# Mutating an antibody Fv against a phage RusA endonuclease

The starting design was an antibody Fv directed at the crossover junction endodeoxyribonuclease RusA from an unclassified Caudoviricetes phage. All structures and effects on binding described here were computed, and none was measured. Residues are numbered sequentially along each chain, with binder positions marked VH or VL.

Target sequence: MKTYEFTLPWPPTSNHFHQPVVMRKGRKVYARNVTSKDVKKYQKEVKRIMDELGLSGEMISQDVVVSITMHPKTNHKFDRSNFLKAYEDALVKCGFFEDDHWIDYGYIRKGEKVAGGKLVIKVEVK

Starting design: VH: QVQLVQSGAEVKKPGSSVKVSCKASGGNFLDYAYIWVRQAPGQGLEWMGRIEPDDGETNYAQKFQGRVTITADKSTTTAYMELSSLRSEDTAVYYCARQPIRNFLGGFEDWGQGTLVTVSS VL: DIQMTQSPSTLSASVGDRVTITCRASQSIHKLLAWYQQKPGKAPKLLIYKASNLQSGVPSRFSGSGSGTEFTLTISSLQPDDFATYYCQQLYSTPYTFGQGTKLEIK

Co-folded model of the target and the binder:
Amino acid sequence: MKTYEFTLPWPPTSNHFHQPVVMRKGRKVYARNVTSKDVKKYQKEVKRIMDELGLSGEMISQDVVVSITMHPKTNHKFDRSNFLKAYEDALVKCGFFEDDHWIDYGYIRKGEKVAGGKLVIKVEVK
Amino acid sequence: QVQLVQSGAEVKKPGSSVKVSCKASGGNFLDYAYIWVRQAPGQGLEWMGRIEPDDGETNYAQKFQGRVTITADKSTTTAYMELSSLRSEDTAVYYCARQPIRNFLGGFEDWGQGTLVTVSS
Amino acid sequence: DIQMTQSPSTLSASVGDRVTITCRASQSIHKLLAWYQQKPGKAPKLLIYKASNLQSGVPSRFSGSGSGTEFTLTISSLQPDDFATYYCQQLYSTPYTFGQGTKLEIK
Repeated sequence: MKTYEFTLPWPPTSNHFHQPVVMRKGRKVYARNVTSKDVKKYQKEVKRIMDELGLSGEMISQDVVVSITMHPKTNHKFDRSNFLKAYEDALVKCGFFEDDHWIDYGYIRKGEKVAGGKLVIKVEVK
Repeated sequence: QVQLVQSGAEVKKPGSSVKVSCKASGGNFLDYAYIWVRQAPGQGLEWMGRIEPDDGETNYAQKFQGRVTITADKSTTTAYMELSSLRSEDTAVYYCARQPIRNFLGGFEDWGQGTLVTVSS
Repeated sequence: DIQMTQSPSTLSASVGDRVTITCRASQSIHKLLAWYQQKPGKAPKLLIYKASNLQSGVPSRFSGSGSGTEFTLTISSLQPDDFATYYCQQLYSTPYTFGQGTKLEIK
């Protein structure tokens, strides 16, 4: 049985995540959702961190138990929608996981707020 | 024994607001998220939003954003849901429920008895 | 939003029958699915969490399975107390949506 523990940055979320963007000459403009640029930036940072830990390319294909302690940003509300998908996709993209369909979550819990926010992630290979 | 006891039924006119209370006993109030779910007559369950009383963080379903306010009072161990600009479509039984914040993966273990809110002209 | 679709909408069965109710998610939710039982005039009751874990106090004739997008609730030998409406709920992403329900009726 092998266990990993690492910390990732807070995934991209937006106060305007579900708001439509209407871009018309002389008309009202809504705020945009989280862009593909923000997601790609996050994936690059996750890859940098996982490369530094020597964990990129593990290509874990077995069932795993993943547990998360969330440390939200200080003095800011955060949107809980889709943040699981963002970090999961980043770990698949960097080659830590082969695919995210093997994830069985152990716990997801809230820790103390910290500057910038973070996810403390524990992975147990079954 | 955990209990979630809700305020009594209400009859409201369109355009008004309603505030439903959910008094919690048993367990530590700050160890749970409090959730509001409604059910229109003959219909299914609809998740409205939640609050974490320890820091007041809320999440609302987009459908209710701007009309719903969920609050918690630590001193009385009571959660509240206020829905404004009421319409006849808001006629429903409103439930509070809770789940432990140490593990958000469990379902909603404890439920209040429900509060019927009727909106009619 | 993640759509949860249950089938069938209504199921007629007799005491002693084995029944299966299905729930489909519009995207993968891993095993982050709960099942509830609701009787008329009562609040829902949690039966199963994380797709297959039986809530304390729930009879062992209830079981759940599935991962990803397809899930089942099974009652191995139907009892009179089991005639109710059943709901699935995803807990992967807010809003934590419910299926539309499956009404289990006595034949």

In the starting model, CDR-H3 lay along a target strand. VH F104 packed against target M70, R80 and I108 to K110, and formed a backbone-to-backbone hydrogen bond with I108. In CDR-H2, VH E52, D54 and D55 formed salt bridges with target K110. VL H30 and Y92 both hydrogen-bonded to E88 on a target helix, while VL S93 reached the loop at target N82.

## 1. VH L105E

VH L105E was predicted to give a better binder. The leucine in CDR-H3 had packed against target Y105, Y107 and I108. Glutamate kept the latter two contacts and added a hydrogen bond to the I108 backbone, while VH E52 and I101 gained packing on target K110 and VH R50 on target R80. The exposed strand backbone may suit a side chain that can both pack and make a polar contact. This candidate became the running best.

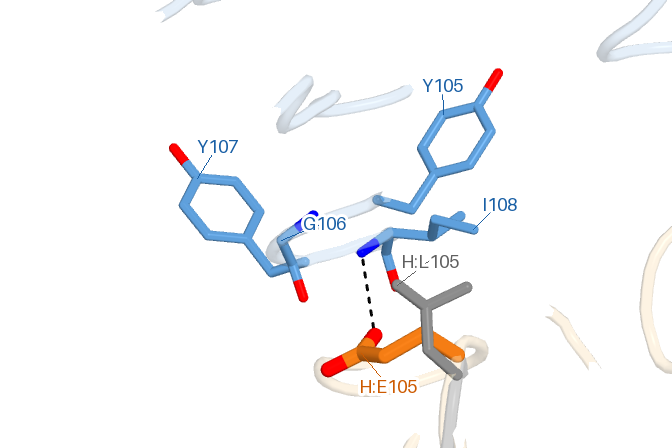
VH L105E beside target Y105, Y107 and I108, with the old side chain in gray, the new one in orange and target residues in blue. Dashes in these pictures mark polar contacts in a single prediction; the text follows the consensus of the predictions, so the two can differ.

## 2. VL H30I

Carrying VL H30I, the binder was greatly impaired in predicted binding relative to the running best. The CDR-L1 histidine had hydrogen-bonded to target E88 and packed against E88, I103 and Y105. Isoleucine cannot supply that bond and would put a branched hydrocarbon near a carboxylate, a plausible cause of the decline. The variant could not be placed reliably on the target, so its contacts were unknown. It was discarded.

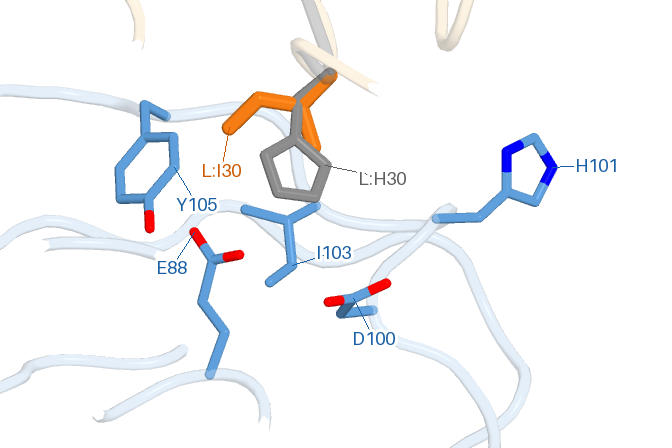
VL H30I laid onto the earlier design's pose, near target E88, D100, I103 and Y105.

## 3. VL Y92F/S93L

VL Y92F/S93L likely made the binder much looser than the running best. In CDR-L3, the tyrosine had rested on target L84, K85 and E88 and hydrogen-bonded to E88, and the serine had bonded to the target N82 backbone. The pair of mutations removed both hydroxyl groups, and no dependable binding pose emerged. Lost polar contacts were a reasonable explanation, although neither mutation could be blamed individually. Both were dropped.

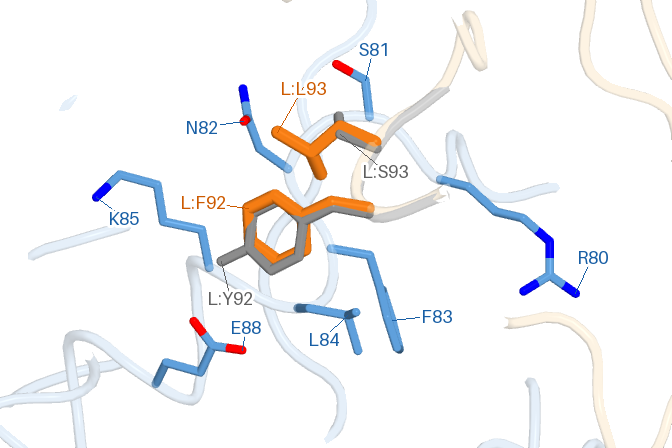
VL Y92F/S93L laid onto the earlier design's pose, near target N82, L84, K85 and E88.

## 4. VH F104N/VL L32F

The computed effect of VH F104N/VL L32F was strongly unfavorable. VH F104 had packed against target M70, R80 and I108, and VL L32, in CDR-L1, against target Y105 and I108. Asparagine offers little to such a largely nonpolar surface, and a phenyl ring could have crowded the leucine's space. With two simultaneous changes and no trustworthy model of the complex, these remained conjectures. The running best was retained.

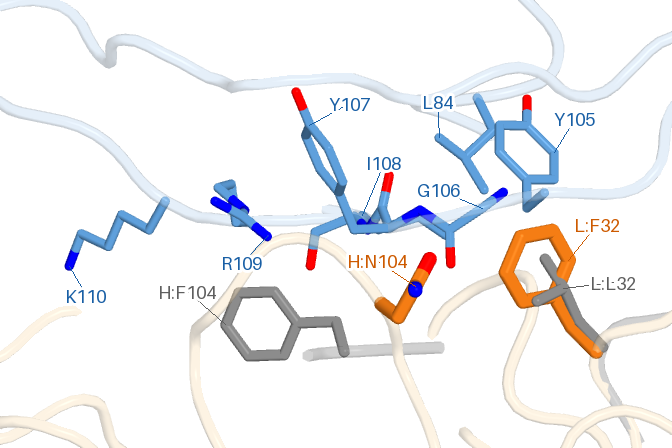
VH F104N/VL L32F laid onto the earlier design's pose, near target Y105, I108, R109 and K110.

## 5. VH R102K

With VH R102K, predicted affinity was raised above that of the running best. The CDR-H3 arginine had packed against target R109, whereas lysine only grazed target I108, R109 and K110. VH N59 also lost a hydrogen bond to the target F78 backbone. The contacts therefore did not explain the gain, though a slimmer cation might be easier to accommodate beside two basic residues. The mutation was carried forward.

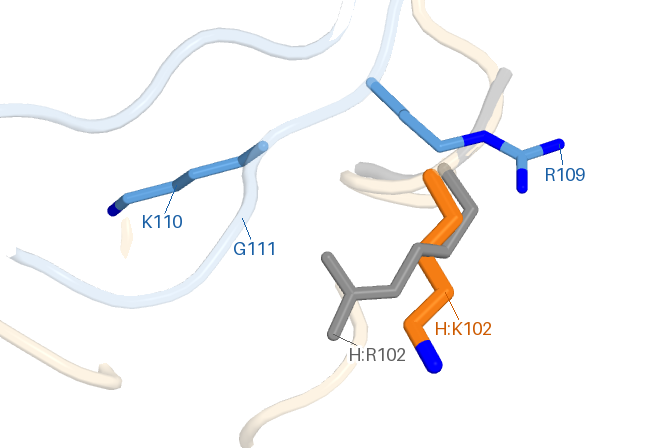
VH R102K beside target R109, K110 and G111.

## 6. VH T58S/G106I

VH T58S/G106I probably yielded a better binder. At VH 58 in CDR-H2, threonine had brushed target K77 and F78, and serine brushed only K77. Neither glycine nor isoleucine at VH 106 made a persistent target contact, but nearby VH F104 gained packing on target K110. Replacing a flexible glycine may have steadied CDR-H3, although the two contributions were not separated. Both mutations joined the running best.

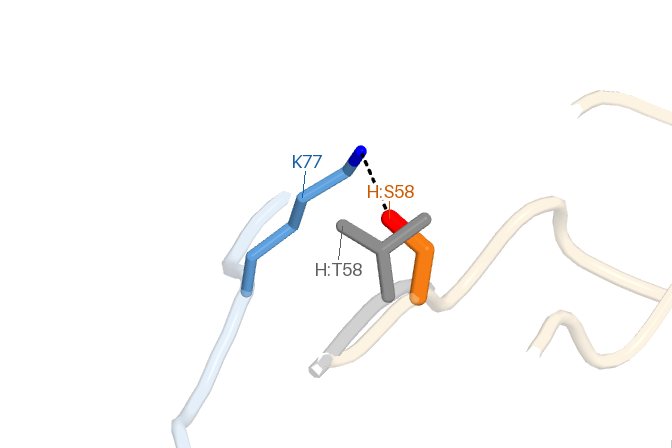
VH T58S beside target K77.

## 7. VH S58L/F104W

Carrying VH S58L/F104W, the binder was predicted to be weaker than the running best. Leucine at VH 58 remained peripheral, just reaching target F78. Tryptophan kept the packing on target M70 and I108 and the backbone bond to I108, but leaned on R80 in place of K110. Target K110 also lost its salt bridge with VH D54 and its packing with VH I101. The larger ring may have disturbed this region, though the pair alone could not establish that. Neither mutation was kept.

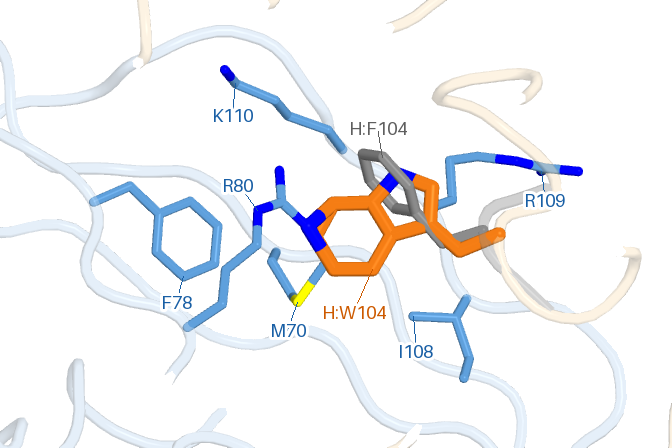
VH F104W among target M70, R80, I108 and K110.

## 8. VH D54N/VL T94N

VH D54N/VL T94N likely left the binder neither tighter nor looser. At VH 54, a hydrogen bond replaced the salt bridge to target K110. At VL 94 in CDR-L3, hydrogen bonds with target S81 gave way to simple packing. VH E52 and D55 still offered negative charge near K110, which may have cushioned the change, but opposing effects of the two mutations could not be excluded. The running best stood.

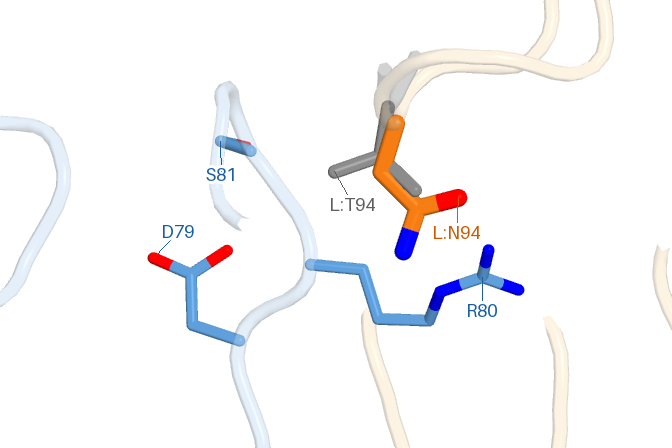
VL T94N beside target D79, R80 and S81.

## 9. VH E105A

The modelled effect of VH E105A was unfavorable for binding. Alanine made only marginal contact with target I108, giving up the glutamate's packing on Y107 and I108 and its bond to the I108 backbone. VH N103 picked up contacts with target G106 to I108, but VH K102 lost the packing and backbone hydrogen bond that it made with target R109 in the running best. A methyl group was apparently too short to serve this position, and glutamate was retained.

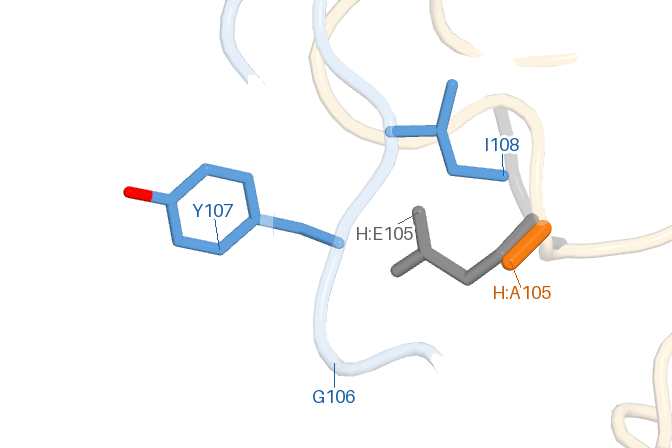
VH E105A beside target G106, Y107 and I108.

## 10. VH N103W

VH N103W lowered predicted affinity sharply. The CDR-H3 asparagine had lain lightly against target Y107, I108 and R109. Tryptophan packed on Y107, but the VH K102 backbone bond to target R109 disappeared, along with the contacts of VH D54 and F104 with target K110. The bulky ring seemed to gain a local contact by shifting its neighbors away from the strand. The candidate was set aside.

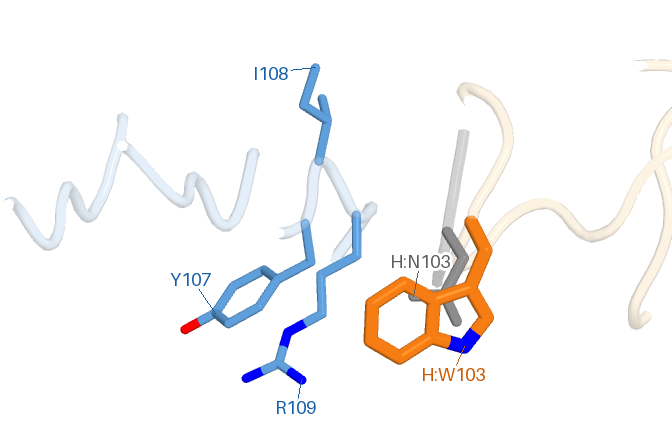
VH N103W beside target Y107, I108 and R109.

## 11. VH N103Y

VH N103Y was predicted to give a far worse binder than the running best. Like tryptophan, tyrosine packed on target Y107 at the expense of the VH K102 bond to target R109 and the VH F104 contact with target K110. The VH D54 salt bridge survived this time, pointing to disturbance of CDR-H3 as the shared problem. Asparagine stayed in place.

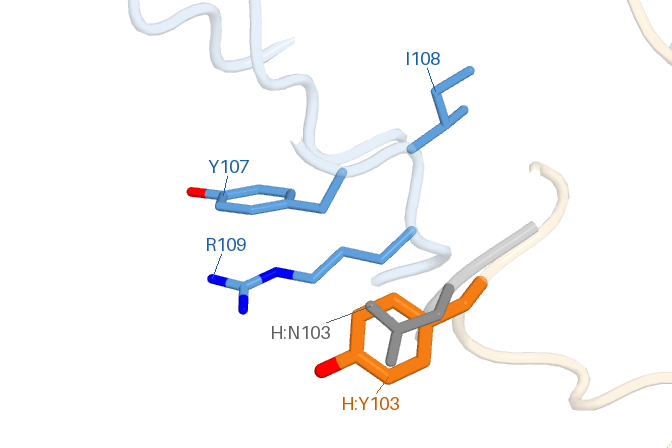
VH N103Y beside target Y107, I108 and R109.

## 12. VL S93Y

Carrying VL S93Y, the binder was essentially unchanged in predicted binding. Tyrosine packed against target N82 in place of the serine's hydrogen bond to its backbone, perhaps an even exchange. The serine's bond thus appeared replaceable, which cast some suspicion on VL Y92F in candidate 3, although leucine at VL 93 was never tested alone. The mutation was not adopted.

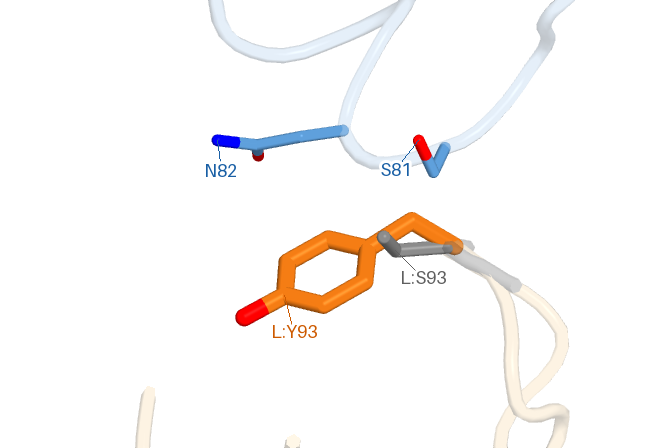
VL S93Y beside target S81 and N82.

## 13. VH F104W

VH F104W on its own likely made the binder looser than the running best. The indole packed on target M70, F78, R80 and I108 and kept the backbone bond to I108. As in candidate 7, however, it no longer packed on target K110, and the VH D54 salt bridge was lost. Tryptophan alone was therefore enough to cause a predicted decline, suggesting that phenylalanine fitted this site better despite touching fewer residues. Phenylalanine was kept.

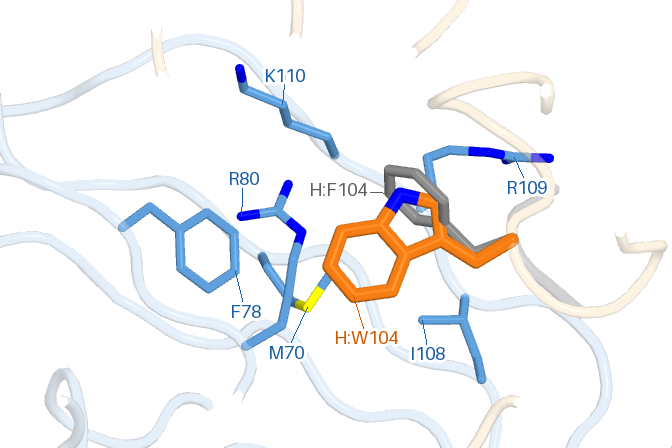
VH F104W among target M70, F78, R80, I108 and K110.

## 14. VH K102Y/E105L

The computed effect of VH K102Y/E105L was markedly unfavorable. Tyrosine at VH 102 only skimmed target I108 and R109, lacking the lysine's packing and backbone bond at R109. Leucine at VH 105 regained contact with target Y105 but lost the bond to the I108 backbone, and VL L32 lost its packing on target I108. The loss of two hydrogen bonds along one strand plausibly accounted for the result, though the share of each mutation was unresolved. Both were dropped.

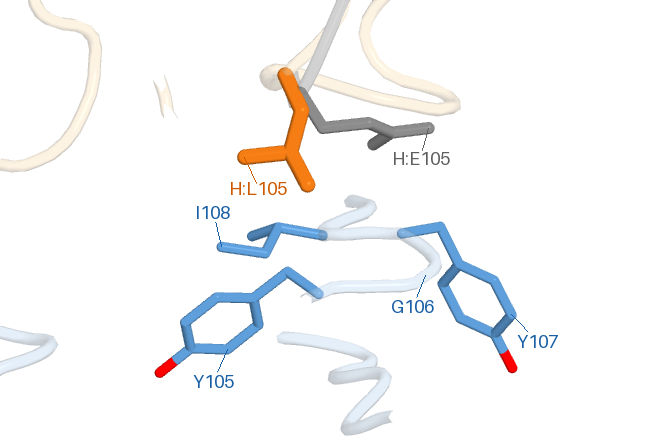
VH E105L beside target Y105, Y107 and I108.

## The final design and what the predictions favored

The best design overall was candidate 6, carrying VH T58S/R102K/L105E/G106I. It was predicted to bind far better than the starting design, and its interface was modelled with confidence.

Final design: VH: QVQLVQSGAEVKKPGSSVKVSCKASGGNFLDYAYIWVRQAPGQGLEWMGRIEPDDGESNYAQKFQGRVTITADKSTTTAYMELSSLRSEDTAVYYCARQPIKNFEIGFEDWGQGTLVTVSS VL: DIQMTQSPSTLSASVGDRVTITCRASQSIHKLLAWYQQKPGKAPKLLIYKASNLQSGVPSRFSGSGSGTEFTLTISSLQPDDFATYYCQQLYSTPYTFGQGTKLEIK

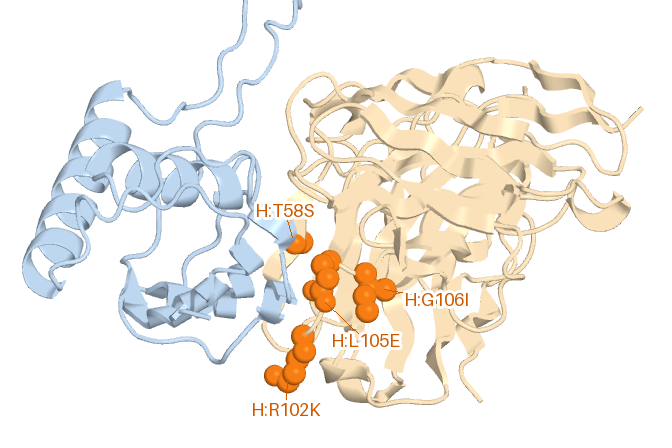
The whole final complex, with the target in pale blue, the binder in pale orange and side chains that differ from the start as orange spheres.

The predictions favored a CDR-H3 held closely along target Y107 to K110, with backbone hydrogen bonds from VH I101, K102 and F104. Lysine was preferred to arginine at VH 102, and the small asparagine to large aromatics at VH 103. Phenylalanine suited the M70 and I108 surface better than tryptophan did at VH 104. At VH 105, glutamate, which could both pack and bond to the strand, outperformed leucine and alanine. VH S58 and I106 were favored as a pair despite little direct contact.

Around this core, the best model placed acidic CDR-H2 residues against target K110 and K113, and the polar rings of VL H30 and Y92 against target E88. VL S93 tolerated tyrosine, and VH D54 and VL T94 jointly tolerated asparagine. The predictions argued against removing hydrogen-bonding groups near target E88, and against added bulk in CDR-H3 that gained local packing at the cost of contacts with target R109 and K110.